Designing a minibinder against a YlbF family regulator

The target is a YlbF family regulator from Bacillota.

Target sequence: MYEKIDALIEAIMKTDEFIRYQEAVSQLYQSQTMALLSRYQTLMEDYLKMRDYSVDVGQAEVKKQLQEVYQEMNQHSDIQNYYHSYHQLNDLLEEVTQVVFQDISCDLKIERYQL

Starting minibinder, 67 residues: SHFTDPPIIKLYYKLLSVAVLQNGTKDQALDVIKHMKDAADNSSPKLKKDIEAMIKDLKKAVKKKFN

Predicted starting complex, target first:
């Protein structure tokens, strides 16, 4: 059980998609833009919670801050490359899970791998 | 381990969850849950949240299959 899964994961780690993703992550650490990316993710989570619970107080300010962080992120080619490589890797991983689980009725939900 | 990237860690536990539900015993599924809890406790807050969601799904599936 573990051996076959490890072999599949190791094969994925040799793909161009994974290598490009890993290089993009390394560039984020070198440029120290991870904090900006982390702030975007936090604001997005806060916004989605406010929207889901119909909390109107503060929602406009969080949305404004989210737009400002998003605009700043667009100025960083390393962040854009990270998103591009992440989405390409995520598409590959979704295809792998579809192939592996094609004939299986599974109660586990397949989630998109997000930032 | 070479499994330090969050997308890879999440795929690993998703695959392991499905494998143990398809071909494992209840005890093996409970061992997988224990392993996932350990990993979550040693992970960043964001990765921990994702692993905990997978644990919740696996626990539900174990109850369905072995009840």
């Amino acid at each position: 059980m573990y051996e076959k899964i490890d072999a599949l994961i190791e094969a994925i780690m040799k793909t161009d998609e994974f290598i490009r993703y890993q290089e993009a992550v390394s560039q984020l650490y070198q440029s120290q833009t991870m904090a900006l990316l982390s702030r975007y993710q936090t604001l997005m989570e806060d916004y989605l919670k406010m929207r889901d619970y119909s909390v109107d107080v503060g929602q406009a300010e969080v949305k404004k801050q989210l737009q400002e962080v998003y605009q700043e992120m667009n100025q960083h080619s390393d962040i854009q490359n990270y998103y591009h490589s992440y989405h390409q890797l995520n598409d590959l991983l979704e295809e792998v899970t579809q192939v592996v689980f094609q004939d299986i009725s599974c109660d586990l939900k397949i989630e998109r791998y997000q930032l | 381990s070479h499994f330090t990237d969050p997308p890879i860690i999440k795929l690993y536990y998703k695959l392991l969850s499905v494998a143990v539900l398809q071909n494992g015993t209840k005890d093996q599924a409970l061992d997988v849950i224990k392993h996932m809890k350990d990993a979550a406790d040693n992970s960043s807050p964001k990765l921990k949240k994702d692993i905990e969601a997978m644990i919740k799904d696996l626990k539900k599936a174990v109850k369905k299959k072995f009840n």

All structures and binding outcomes here are computed predictions, and none has been measured.

1. With F3Y, the binder's predicted grip on the target tightens. F3, in the binder's first helix, rests against target I9 and M13. Tyrosine keeps those contacts, and its hydroxyl adds a hydrogen bond to target D6. A ring with a polar tip probably suits this spot, where a hydrophobic patch borders an acidic residue. This mutant becomes the incumbent, the best design so far and the basis for the next substitutions.

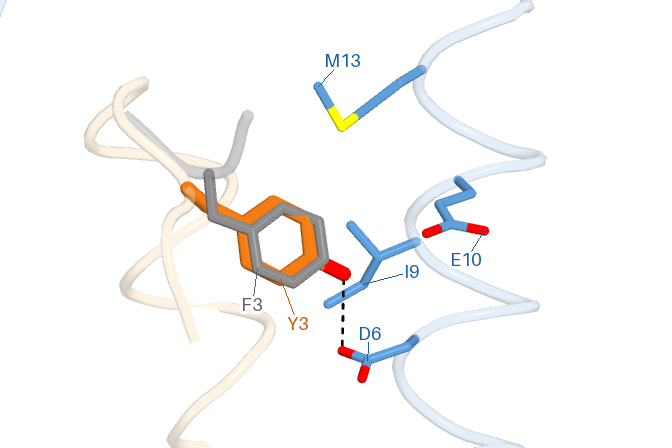
F3Y beside target D6, I9, E10 and M13, with the old side chain in gray, the new one in orange and target residues in blue. The close-ups each come from a single predicted structure, whose polar contacts are dashed; only those that persist from model to model count as bonds in the text.

2. Introduced together, Y3N, K14T and V18Q are a large setback for predicted binding. The mutant cannot be placed reliably on the target, so only the old contacts offer clues. In the first helix, Y3 meets target D6, I9 and M13, V18 lies against target F101 and I104, and K14 has no lasting partner. Putting polar amides at two hydrophobic contacts is a plausible cause, but no single substitution can be blamed.

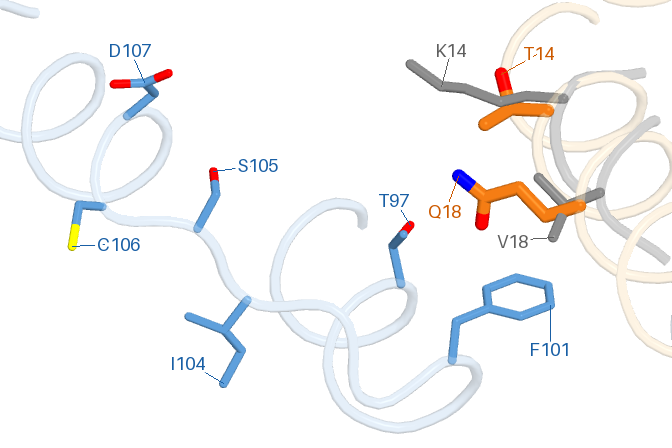
V18Q and K14T near target T97, F101, I104 and C106.

3. The V18L mutant's modelled engagement with the target fades. Leucine keeps valine's contact with target F101 but lets go of I104. Elsewhere, binder L15 and A19 pick up target L8 and I5, while binder D5 and L16 lose target F18 and M1. These mixed changes do not clearly explain the decline. The incumbent keeps its valine.

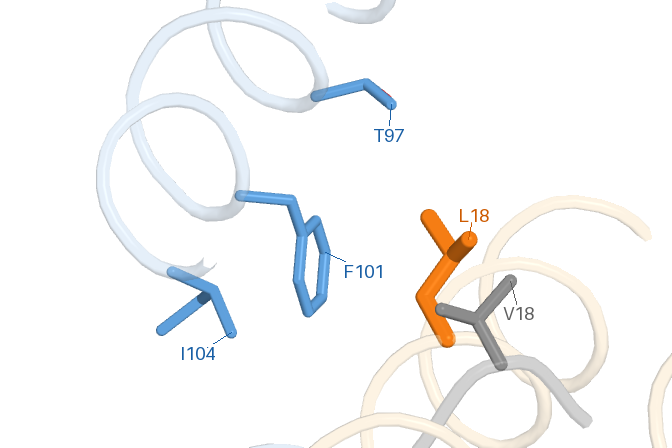
V18L with target T97, F101 and I104.

4. Y12R leaves the binder's predicted hold about as it was. Y12, midway along the first helix, covers target I5 and I9. Arginine retains I9 and swaps I5 for a salt bridge with target D6, which loses its hydrogen bond to binder Y3. Binder K14 also reaches target L108, and binder D31 hydrogen bonds to target Y2. Gains and losses appear to cancel, and the incumbent stays.

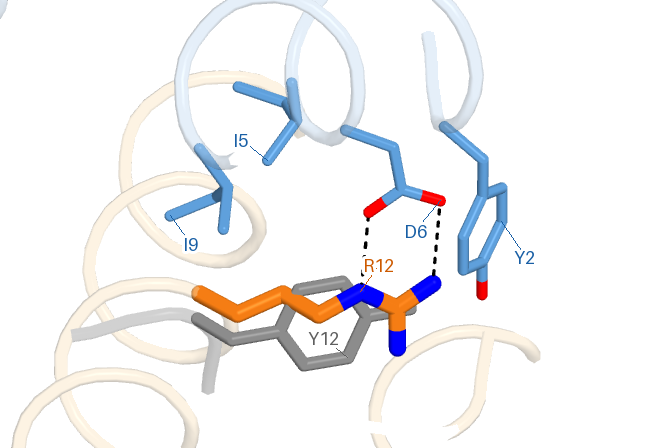
Y12R among target Y2, I5, D6 and I9.

5. Taken alone, V18F is expected to bind about as tightly as the incumbent. The new ring touches target F101 and, like leucine before it, gives up target I104. Losing I104 is therefore not enough to explain the leucine result. There seems to be room for an aromatic side chain here but no reward for it, so V18 remains.

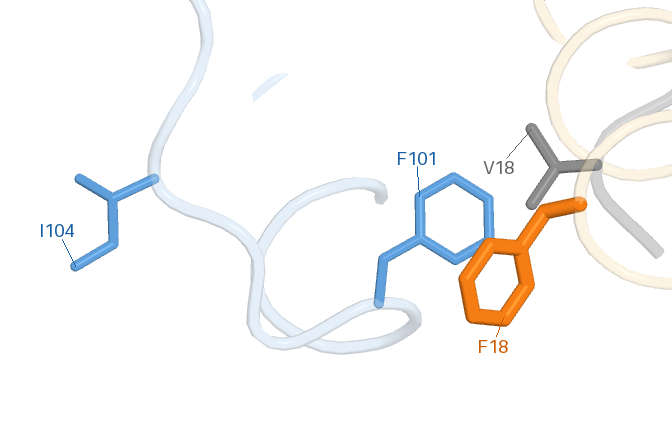
V18F next to target F101 and I104.

6. I8V seems to hurt binding in the model. Binder I8, in the first helix, sits against target M13 and F18, and valine still reaches both. Nearby, however, binder D5 loses target F18 and binder P7 loses target Y21, while farther along binder L15 and A19 gain target L8 and I5. One carbon shorter, valine may fill the site less well and let the helix settle differently. The incumbent keeps I8.

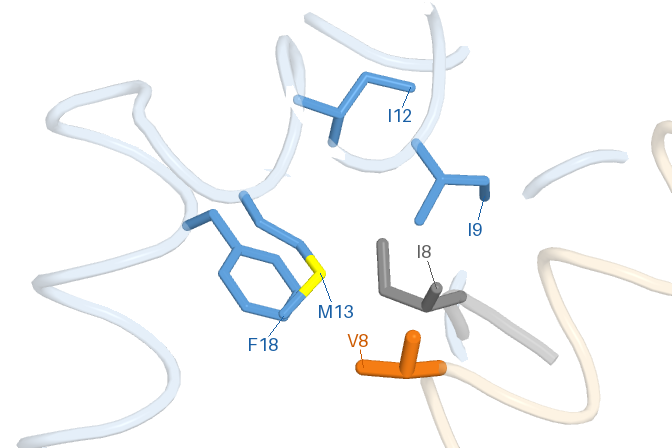
I8V with target I9, I12, M13 and F18.

7. With P7L, L11R and L15Y combined, the predicted grip loosens sharply, and no dependable bound arrangement emerges. All three positions lie on the binding face of the first helix: P7 meets target Y21 and Y86, L11 meets target L93, and L15 meets target I5 and F101. A charged arginine or a bulkier, more polar tyrosine could disrupt this largely hydrophobic seam, though the effects cannot be separated. None is carried forward.

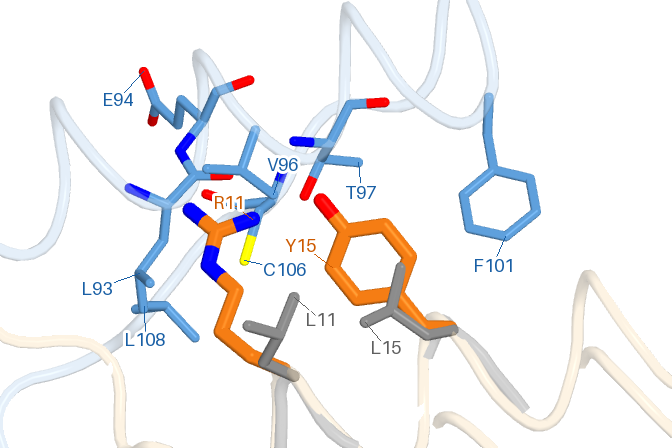
L15Y and L11R, laid onto the earlier design's pose, near target L93, E94, T97 and F101.

8. Introduced into the incumbent, D5V is a major setback for computed binding. D5 lies near the start of the first helix and touches target F18, so a hydrophobic replacement might look reasonable. Yet the mutant has no trustworthy placement on the target, and the old contact does not say why. One possibility is that valine, which branches close to the backbone, fits this helical turn poorly. D5 stays.

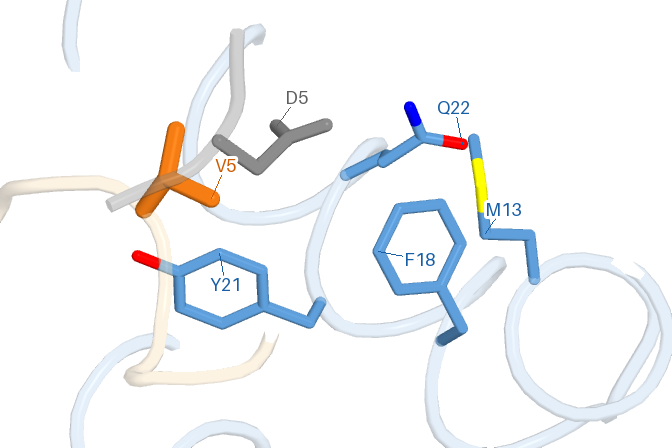
D5V near target M13, F18, Y21 and Q22.

9. The I8F mutant's predicted engagement falls away steeply. Isoleucine nestles against target M13 and F18, whereas with phenylalanine the binder finds no convincing way to dock. Together with the valine result, this suggests a closely fitted site that a smaller side chain underfills and an aromatic ring crowds. The incumbent again keeps I8.

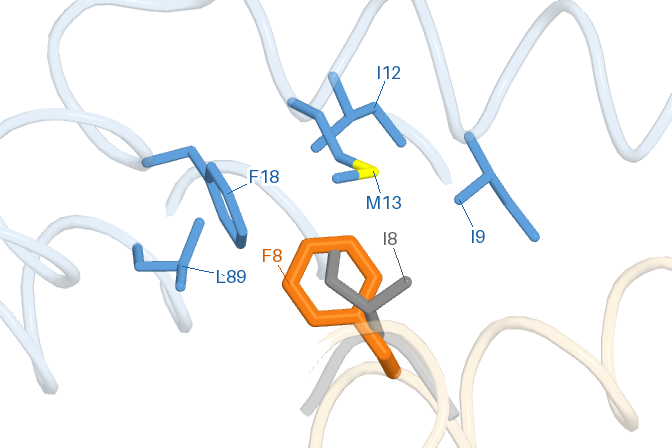
I8F with target I9, I12, M13, F18 and L89.

10. P7F leaves the modelled hold tighter than the incumbent's. Proline touches target Y21 and Y86, and phenylalanine keeps both while extending to target L89, L93 and I110. The binder shifts: its K10 and L11 now reach target I110, its L11 also meets target I12, and its D5 leaves target F18. The large ring probably fills hydrophobic space that proline cannot reach, and removing proline may also relax the helix. This mutant, carrying F3Y and P7F, is the new incumbent.

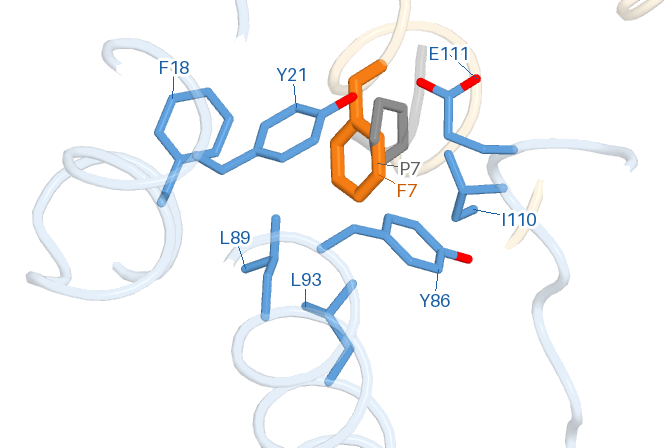
P7F among target F18, Y21, Y86, L89, L93 and I110.

11. On its own, F7M is predicted to bind less tightly than the incumbent. Methionine preserves the contacts with target Y21, Y86, L89 and I110 but misses L93. It is hydrophobic too, so the difference may come from shape, with a slim, flexible chain filling the space beside the target's tyrosines less well than a broad, rigid ring. F7 is retained.

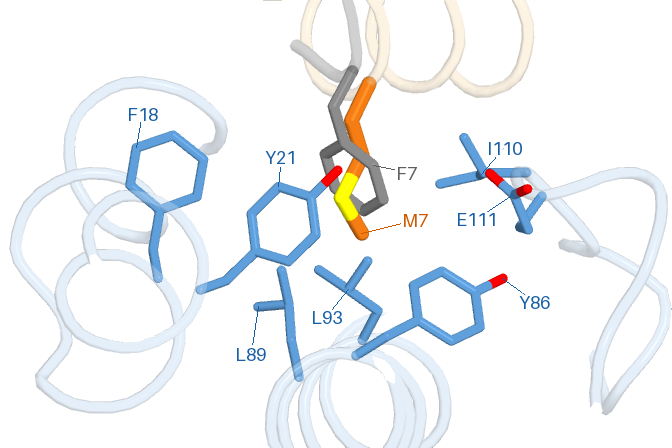
F7M among target F18, Y21, Y86, L89, L93 and I110.

12. V18L, now in the F7 background, seems to matter little for predicted binding. Here valine touches only target F101, and leucine adds target I104 and C106. At the other end of the helix, binder Y3 loses target M13, and binder F7 trades target L93 for F18. The same substitution was unfavorable earlier, so its effect probably depends on how the helix sits. The incumbent is unchanged.

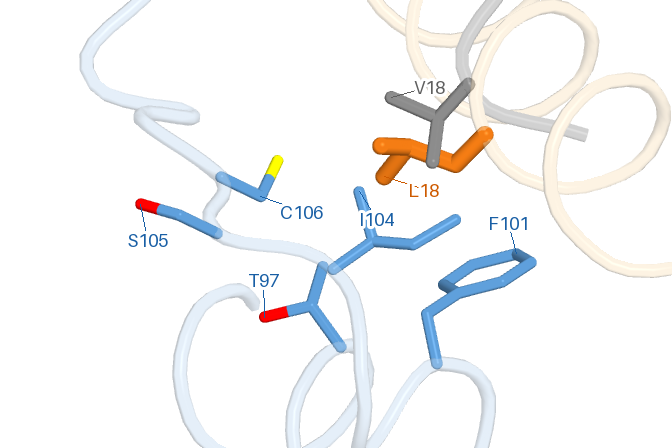
V18L beside target T97, F101, I104 and C106.

13. With Y12R in the F7 background, the computed grip neither tightens nor loosens. Arginine again keeps target I9, drops I5 and forms a salt bridge with D6. Binder Y3 moves its hydrogen bond from target D6 to E10, and binder H35 gains one to target Y2, while binder D5 loses its bond to target Q22. Binder R12 and Y3 may be competing for D6, which would limit the value of the salt bridge. The incumbent keeps Y12.

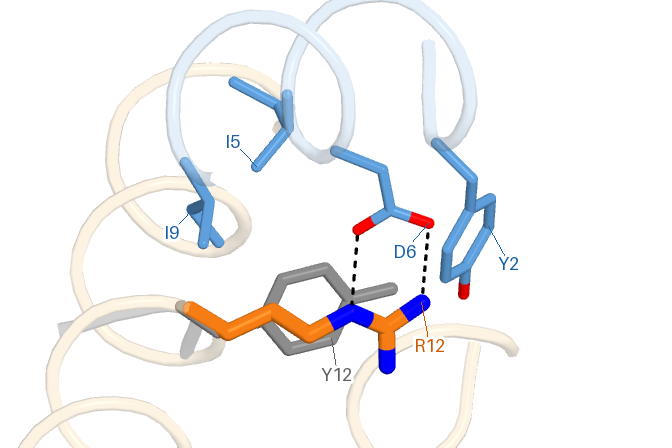
Y12R with target Y2, I5, D6 and I9.

14. Made together, D5E, F7L and H35F are a severe setback for predicted binding. Glutamate exchanges D5's hydrogen bond with target Q22 for one with target Y21. Leucine at position 7 keeps target Y21, Y86 and L89 but falls short of L93 and I110. In the second helix, H35 touches target Y2, while F35 finds no stable partner. Binder L11 also loses target I12 and I110, and binder A19 loses target I5. Thinner packing across the interface is a likely cause, though each substitution's share is unknown. All three are dropped.

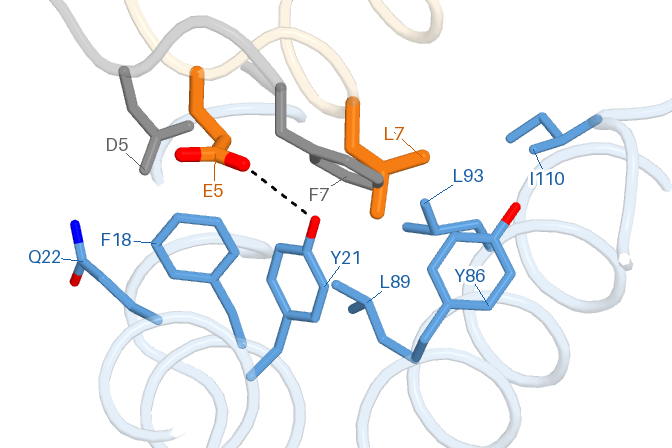
F7L and D5E near target Y21, Q22, Y86, L89, L93 and I110.

15. K14Y leaves the expected hold much as it was. In the incumbent, K14 lies along target L108 and I110 and hydrogen bonds to the L108 backbone. Tyrosine gives up that bond and rests on target L108 and Y113. Binder F7, K10 and L11 all lose target I110, while binder D57 gains a salt bridge with target R112. The exchange looks roughly even, and K14 stays.

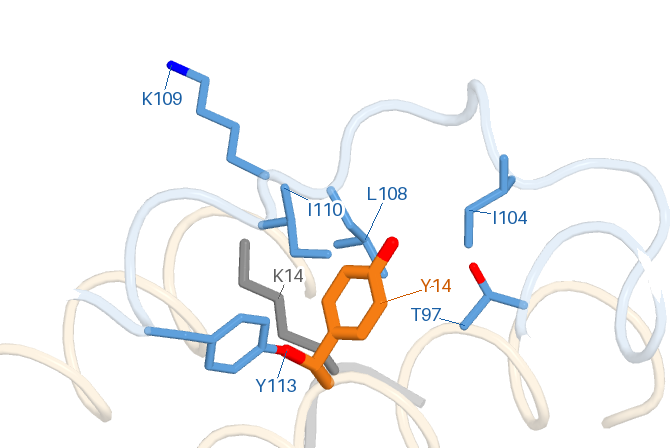
K14Y beside target L108, K109, I110 and Y113.

16. Taken together, D5A, Y12R and V18L give a mutant predicted to bind more tightly than the incumbent. Alanine gives up D5's hydrogen bond to target Q22 and makes no lasting contact. R12 again trades target I5 for the D6 salt bridge while keeping I9, and L18 adds target T97 and C106 to valine's F101. The start of the helix also rearranges: binder Y3 leaves target D6, I9 and M13 for S26 and Y29, and binder T4 meets target Y21. Y12R and V18L were each neutral in this background, but D5A was never tried alone, so the gain could come from alanine or from the combination. All three are kept.

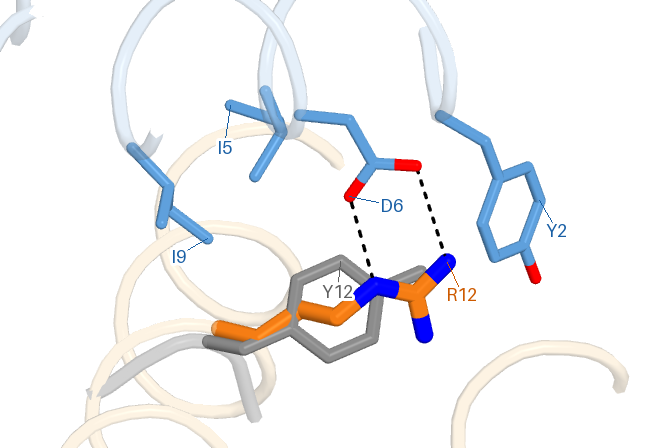
Y12R alongside target Y2, I5, D6 and I9.

That mutant is the best design overall. It carries F3Y, D5A, P7F, Y12R and V18L, and is predicted to bind far better than the starting design.

Final sequence: SHYTAPFIIKLRYKLLSLAVLQNGTKDQALDVIKHMKDAADNSSPKLKKDIEAMIKDLKKAVKKKFN

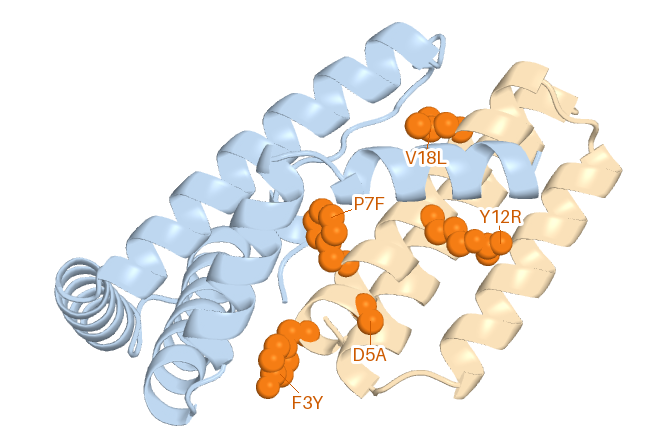
The whole final complex, with the target in pale blue, the binder in pale orange and the side chains that differ from the start as orange spheres.

For this target, the predictions favor a binder helix with a continuous hydrophobic face. At binder position 7, phenylalanine does better than proline or methionine, and in the final design it meets target F18, Y21 and L89. Position 8 favors isoleucine, fitted against target I9, M13 and F18. Binder L11 continues the face against target I12 and L93, and binder L15 against target I5, I9 and F101, though neither was varied alone. Binder L16, A19 and V20, which were never varied, cover the target's N-terminal end.

Around that core, the predictions allow more freedom. Tyrosine beats phenylalanine at binder position 3, although its partners change as the design does. Position 12 accepts tyrosine or an arginine paired with target D6, and position 14 accepts lysine or tyrosine beside target L108. Position 18 takes a hydrophobic side chain against target F101, with the preferred size depending on the rest of the design. Position 5 need not touch the target, and alanine serves there in the best combination.

The models argue against valine at binder position 5 and against shrinking I8 to valine or enlarging it to phenylalanine. More tentatively, since the evidence comes from combined substitutions, they also disfavor bringing charged or small polar side chains into the hydrophobic face.